The target was a chemosensory protein from Pieridae.

Target sequence: MFISIITCLLLSPAIFGYDEKYNNVDVDKIISDDTLLLNYINCFLDKGPCDSDFAQDYRDMLPEVIATACGKCTDIQKKNVRKIITVIFEKKTVLAAELQAKYDPESKYQDKIAALMKDD

Starting minibinder sequence: DDAEVEAELAELLAQGDDDYGELIFLLLVQKLLRVQKRVAKARLAELEASGSGSEEEIEKVKRKIRMANREIKKTKRAYRKYKAEVEAKRAQ

In silico complex, binder last:
């Protein structure tokens, strides 16, 4: 009886979002600081160290975030991701192309990411 | 093409209207796909000039170019469709 309840609770974590500590990221600081933004992008491209706040965590999460189009993200995290995607695509278009080639080489998730970019 | 996308993007960004968010993103996606196409075409030219590229390597790069062309066309169609929807909504 108790083992079955515990098993159900352990299987339930798949429906929770990412850790709420990632809600508190100062995205405006990141997108306004070209050096900091490039440090994150270079970490994700394996071109530099992952020293910036949570950079290793973000790189580890990135395949799932892309594959689900932020499906496990909290609402605050989705808002932050929309801002970052817009800035990277607009101001770092060549690096955005490299990121897509690394994490979505067949462009399988483009339509889902476009749907994410709607403001909900 | 590239110049037209940049002009339309600048126009929509200057308005700062939340209704244009998906339109802006679709233009940004088009911009990214054109970069990917240019990189693949440069790689193809490199393989052909060197004479060292295997037939398999050359075919992989050609597939990337075809994929980019298809995705650009899809993105342009999506942009036109959604722009018509946004304009119809705003005319109410």
């Amino acid at each position: 009886m108790f083992i079955s309840i515990i098993t159900c609770l352990l299987l339930s974590p798949a429906i929770f979002g990412y850790d709420e500590k990632y809600n508190n990221v100062d995205v405006d600081k990141i997108i306004s600081d070209d050096t900091l933004l490039l440090n994150y992008i270079n970490c994700f491209l394996d071109k530099g160290p992952c020293d910036s706040d949570f950079a290793q965590d973000y790189r580890d999460m990135l395949p799932e975030v892309i594959a689900t189009a932020c499906g496990k993200c909290t609402d605050i995290q989705k808002k932050n991701v929309r801002k970052i995607i817009t800035v990277i695509f607009e101001k770092k278009t060549v690096l955005a192309a490299e990121l897509q080639a690394k994490y979505d080489p067949e462009s399988k998730y483009q339509d889902k990411i476009a749907a994410l970019m709607k403001d909900d | 093409d590239d110049a037209e996308v940049e002009a339309e993007l600048a126009e929509l960004l200057a308005q700062g209207d939340d209704d244009y968010g998906e339109l802006i993103f679709l233009l940004l996606v088009q911009k990214l796909l054109r970069v990917q196409k240019r990189v693949a075409k440069a790689r193809l030219a490199e393989l052909e000039a060197s004479g060292s590229g295997s037939e398999e390597e050359i075919e992989k790069v050609k597939r990337k170019i075809r994929m980019a062309n298809r995705e650009i066309k899809k993105t342009k169609r999506a942009y036109r469709k959604y722009k018509a929807e946004v304009e119809a909504k705003r005319a109410q």

Structures and mutation effects alike were computed, not measured in experiments.

## Variant 1: position 21

Mutating glycine 21 to arginine, in the binder's second helix, was predicted to be neutral. Neither this variant nor the starting design could be placed reliably on the target, so there were no contacts to compare. The starting design remained the template, the best design so far.

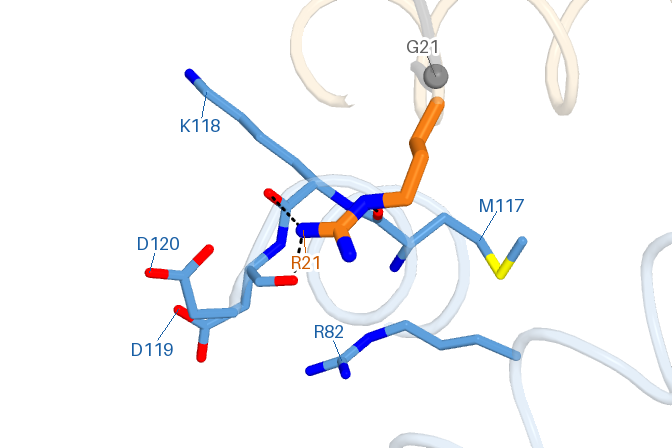
Glycine 21 to arginine, with the old residue in gray, the new side chain in orange, and target Arg82, Met117, Lys118, Asp119 and Asp120 in blue. Only one of the repeated predictions is pictured each time, with dashes for its possible hydrogen bonds; a bond that most other predictions lack is treated as absent in the text.

## Variant 2: position 29

Valine 29 to glutamine, also in helix 2, was predicted to be tolerated, without benefit. A small hydrophobic side chain became longer and polar, but the binding mode stayed uncertain, and the mutation was not kept.

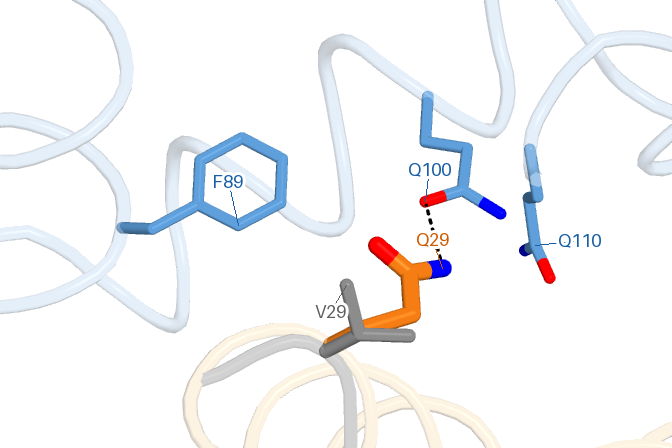
Valine 29 to glutamine, with target Phe89, Gln100 and Gln110.

## Variant 3: position 22

Changing glutamate 22 to aspartate was predicted to be harmful. This preserved the negative charge on helix 2 while shortening the side chain. Aspartate generally suits helices less well, which may have contributed, but there was no dependable complex in which to seek an explanation. The template was unchanged.

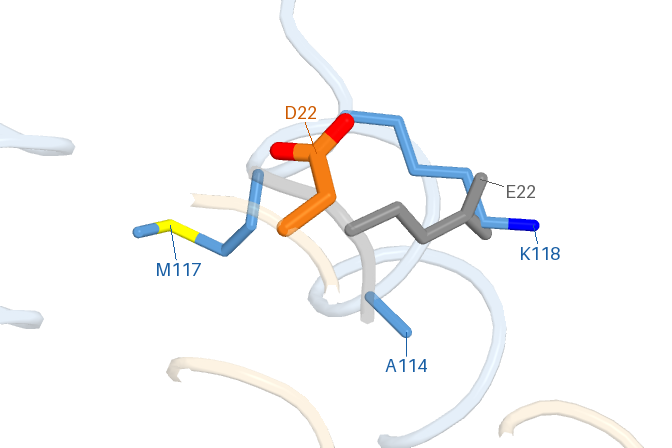
Glutamate 22 to aspartate, with target Ala114, Met117 and Lys118.

## Variant 4: position 32

Leucine 32 to valine was predicted to be strongly advantageous. The binder now took up a well-defined position in the model, with Val32 of helix 2 resting against target Phe89, Ala96 and Ala97. The shorter side chain probably fitted a shallow hydrophobic patch where leucine had been too bulky. This variant became the template.

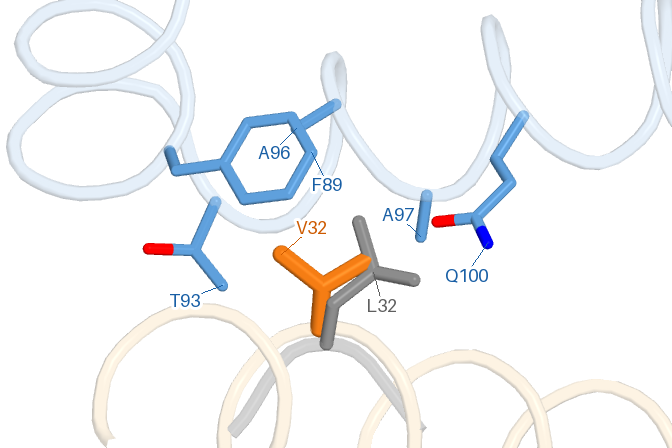
Leucine 32 to valine, with target Phe89, Thr93, Ala96, Ala97 and Gln100.

## Variant 5: position 36

For glutamine 36 to glutamate, the predicted effect was damaging. Gln36, on helix 2, had both leaned on target Ala97 and hydrogen bonded to its backbone. Glutamate kept the packing but lost the bond, plausibly because a carboxylate, unlike an amide, has no hydrogen to donate to a backbone carbonyl. Glutamine was retained.

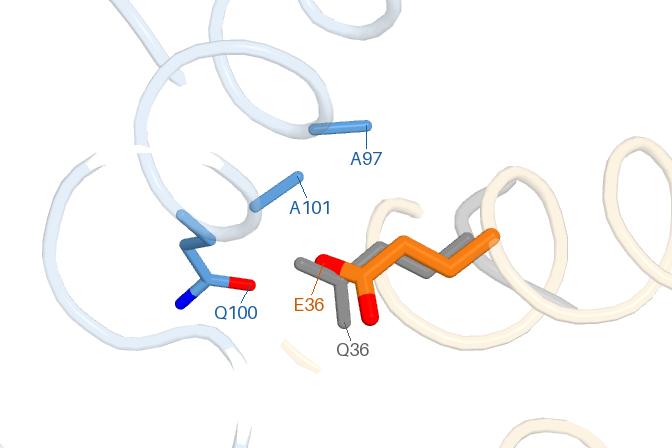
Glutamine 36 to glutamate, with target Ala97, Gln100 and Ala101.

## Variant 6: position 22

Glutamate 22 to tyrosine was predicted to be very helpful. Glutamate had lain against target Lys118 without forming a salt bridge, whereas tyrosine contacted both Lys118 and Met117. An aromatic ring presumably covered the methionine and the nonpolar stem of the lysine better. Although binder Leu28 lost its contact with target Thr86, this variant, carrying Val32 and Tyr22, became the template.

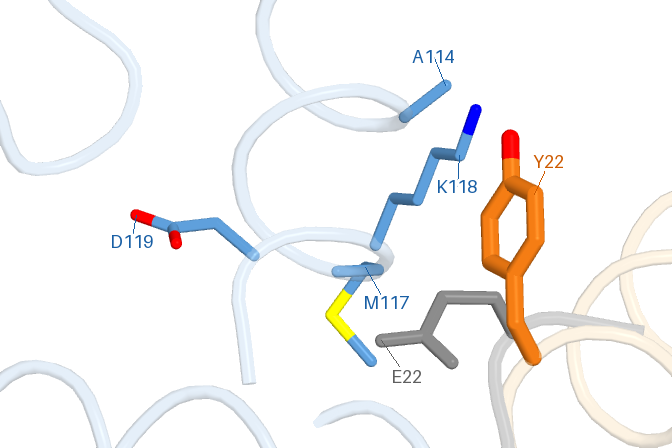
Glutamate 22 to tyrosine, with target Ala114, Met117, Lys118 and Asp119.

## Variant 7: position 28

The mutation of leucine 28 to phenylalanine was predicted to be harmful. Both side chains reached from helix 2 to target Phe89 and Glu90, and binder Val32 gained a contact with target Thr93. The contacts therefore did not explain the setback, though the larger ring may have fitted awkwardly. Leucine stayed.

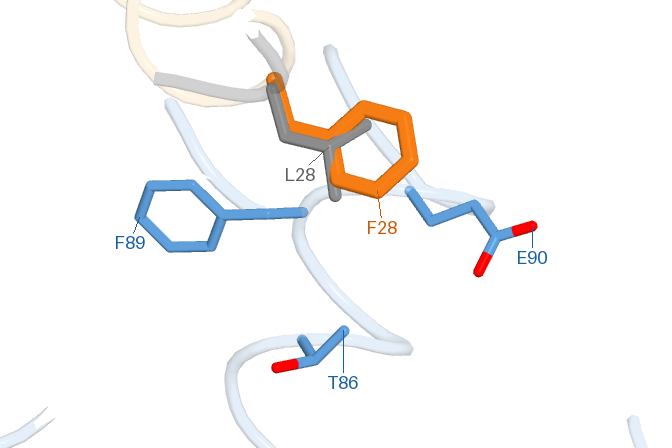
Leucine 28 to phenylalanine, with target Thr86, Phe89 and Glu90.

## Variant 8: position 25

Phenylalanine 25 to leucine was predicted to be severely damaging. The ring, projecting from helix 2, had spanned target Phe89 and Met117, but leucine reached only Met117. Hydrophobic character alone was apparently insufficient, and the reach or aromatic packing of the ring seemed necessary. The template kept Phe25.

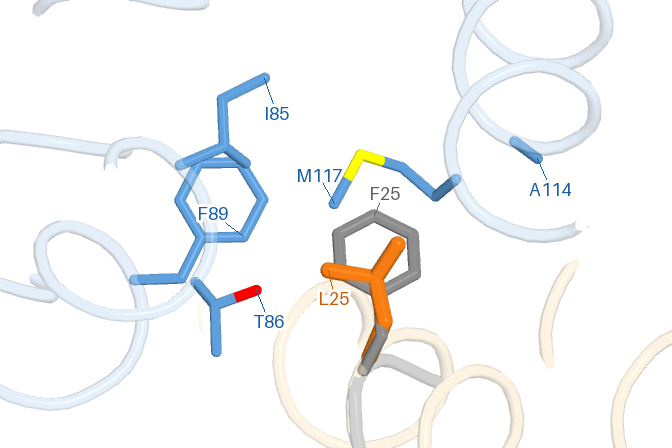
Phenylalanine 25 to leucine, with target Ile85, Thr86, Phe89, Ala114 and Met117.

## Variant 9: position 22

Enlarging tyrosine 22 to tryptophan had a harmful predicted effect. Tryptophan preserved the contacts with target Met117 and Lys118 and added one with Ala114, so no lost contact accounted for the result. Its double ring may have been too large to sit comfortably, and it was not adopted.

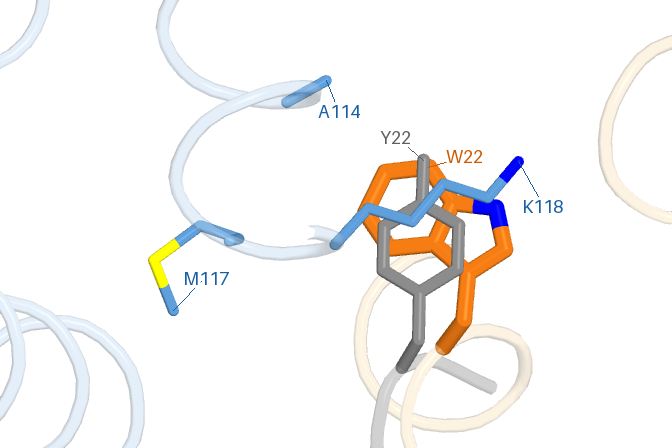
Tyrosine 22 to tryptophan, with target Ala114, Met117 and Lys118.

## Variant 10: position 74

In the binder's third helix, lysine 74 to arginine was predicted to be harmless. Either residue formed a salt bridge with target Asp111, suggesting that the two positive groups were interchangeable here. Binder Leu28 also regained its contact with target Thr86, with no clear benefit, and the template kept lysine.

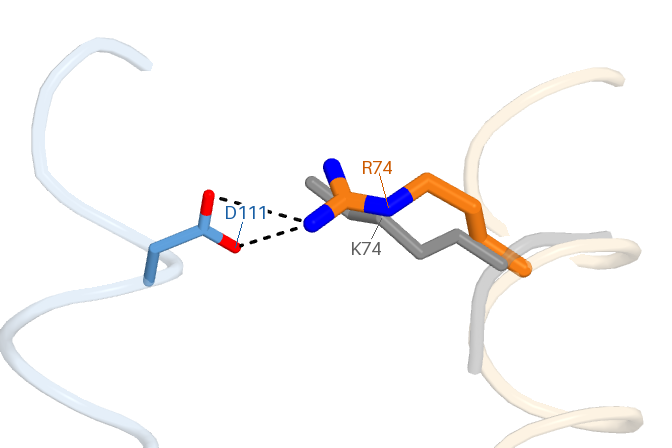
Lysine 74 to arginine, with target Asp111.

## Variant 11: position 28

Shortening leucine 28 to valine was predicted to be tolerated. Valine still touched target Phe89 and Glu90, and binder Lys31 gained a hydrogen bond to the backbone of that glutamate. The position thus seemed to accept a smaller aliphatic residue more readily than a larger aromatic one. With no clear gain, the template stood.

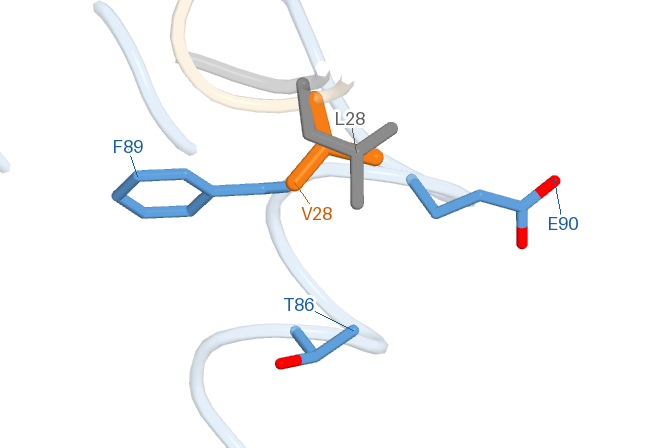
Leucine 28 to valine, with target Thr86, Phe89 and Glu90.

## Variant 12: position 32

Valine 32 to isoleucine was predicted to be damaging. Its target partners were still Phe89, Ala96 and Ala97, so the contacts alone gave no reason. However, leucine and isoleucine each have one more carbon than valine and both fared worse, which suggested a tight limit on size. Valine was kept.

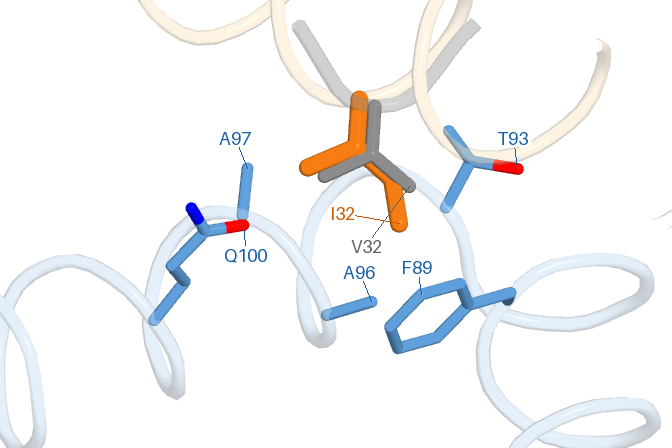
Valine 32 to isoleucine, with target Phe89, Thr93, Ala96, Ala97 and Gln100.

## Variant 13: position 25

With phenylalanine 25 to isoleucine, the predicted effect was very harmful. Like leucine, isoleucine held on to target Met117 but lost Phe89. That two differently branched residues suffered the same loss strengthened the inference that a ring was needed to bridge these partners. Phe25 stayed in place.

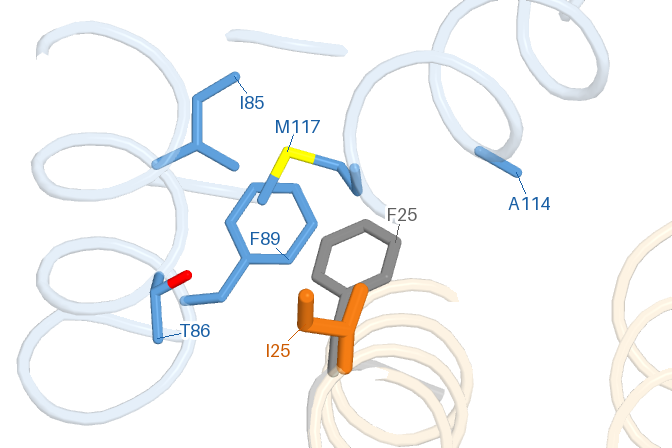
Phenylalanine 25 to isoleucine, with target Ile85, Thr86, Phe89, Ala114 and Met117.

## Variant 14: position 22

Tyrosine 22 to phenylalanine was predicted to be harmless. The ring remained against target Met117 and Lys118 and also reached Ala114. The hydroxyl therefore appeared dispensable, and the earlier gain over glutamate most likely came from the single aromatic ring. The template retained tyrosine.

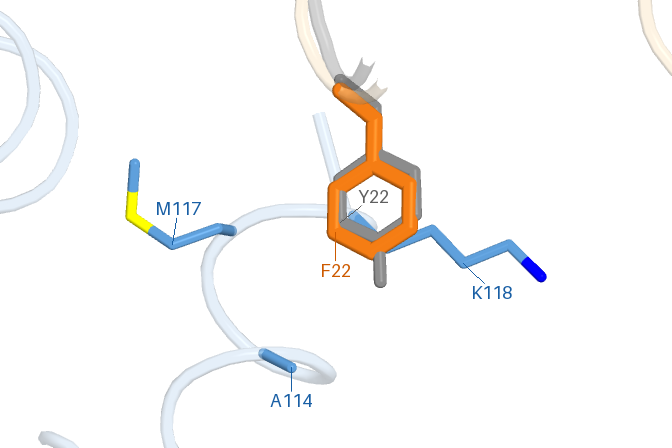
Tyrosine 22 to phenylalanine, with target Ala114, Met117 and Lys118.

## Variant 15: position 36

Mutating glutamine 36 to methionine was predicted to make little difference. In this template, glutamine rested on target Ala97 without the earlier hydrogen bond, while methionine touched both Ala97 and Gln100. Since methionine cannot donate such a bond either, glutamate's earlier penalty may have owed something to its charge. Glutamine remained.

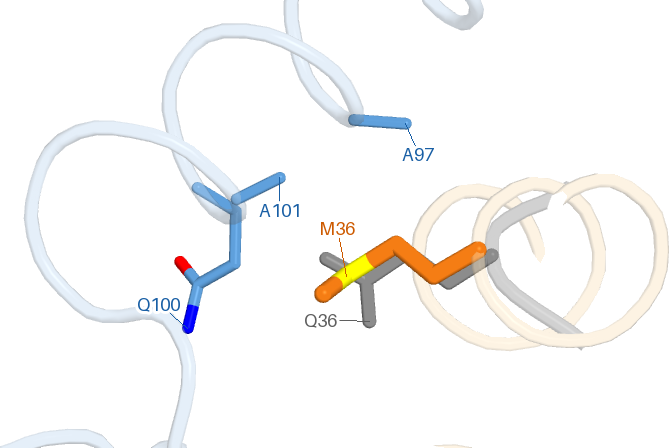
Glutamine 36 to methionine, with target Ala97, Gln100 and Ala101.

## Variant 16: position 13

Leucine 13 to serine, in the binder's first helix, was predicted to be tolerated. Leucine had only grazed target Glu90, and serine made no persistent contact with the target. The position probably contributed little to the interface, and the mutation was not carried forward.

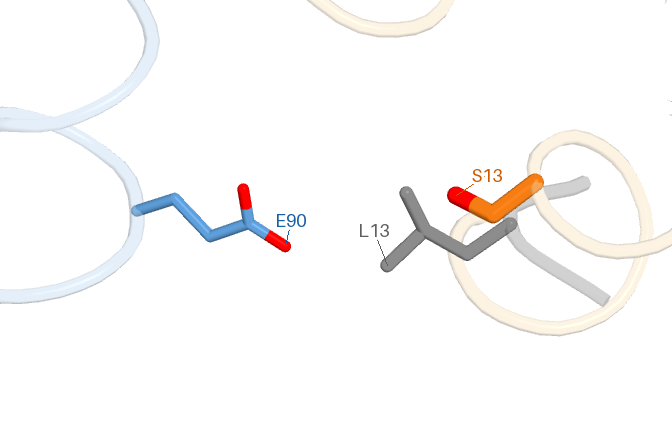
Leucine 13 to serine, with target Glu90.

## Variant 17: position 21

Glycine 21 to arginine, now made alongside Val32 and Tyr22, was predicted to be advantageous. Glycine had made no lasting contact, whereas arginine formed a salt bridge with target Asp120 and hydrogen bonded to the backbones of target Met117, Lys118 and Asp119. These gains apparently outweighed the nearby positive charge of target Arg82. The same mutation had been neutral in the starting design, perhaps because arginine could help only once the binder was well seated. This variant became the template.

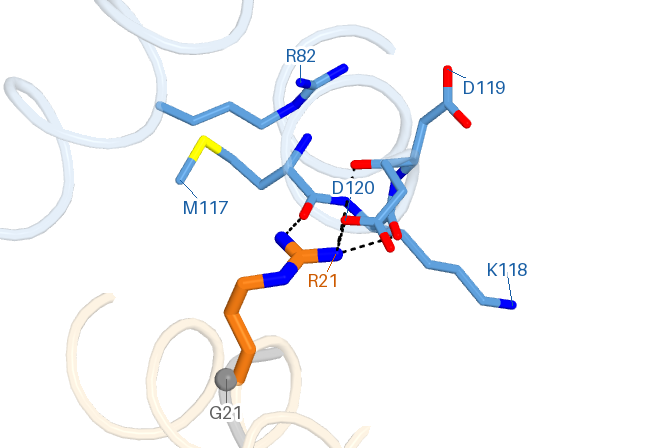
Glycine 21 to arginine, with target Arg82, Met117, Lys118, Asp119 and Asp120.

## The resulting design

The best design combined leucine 32 to valine, glutamate 22 to tyrosine and glycine 21 to arginine. It was predicted to be far better than the start, with a confidently modelled interface.

Final sequence: DDAEVEAELAELLAQGDDDYRYLIFLLLVQKVLRVQKRVAKARLAELEASGSGSEEEIEKVKRKIRMANREIKKTKRAYRKYKAEVEAKRAQ

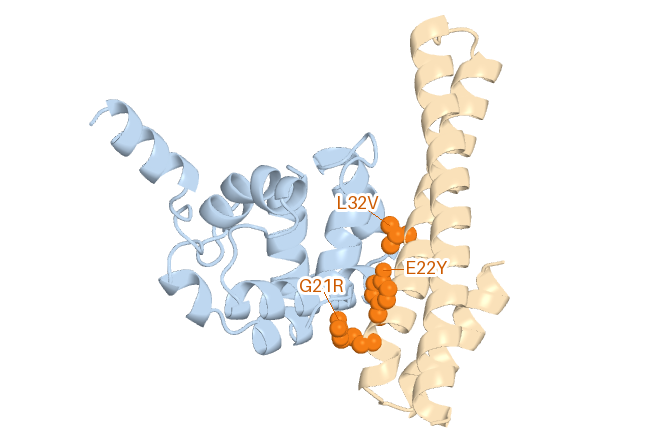
The whole final complex, with the target in pale blue, the binder in pale orange, and side chains that differ from the start as orange spheres.

## What the target favored

The predictions favored an interface carried by the binder's second helix, laid across target Phe89 and Met117. Phenylalanine at binder position 25 bridged those two residues, and a compact valine at 32 fitted against target Phe89, Ala96 and Ala97. Position 22 did best with a single aromatic ring, tyrosine or phenylalanine, over target Met117 and Lys118. With these in place, arginine at 21 added polar contacts to the target's acidic chain end.

Other binder positions allowed some choice: leucine or valine at 28, glutamine or methionine at 36, and lysine or arginine at 74, opposite target Asp111. The predictions disfavored acidic residues at 22, glutamate at 36, and excess bulk in the form of tryptophan at 22, phenylalanine at 28, or leucine or isoleucine at 32. They weighed especially heavily against exchanging the ring at 25 for a branched aliphatic side chain.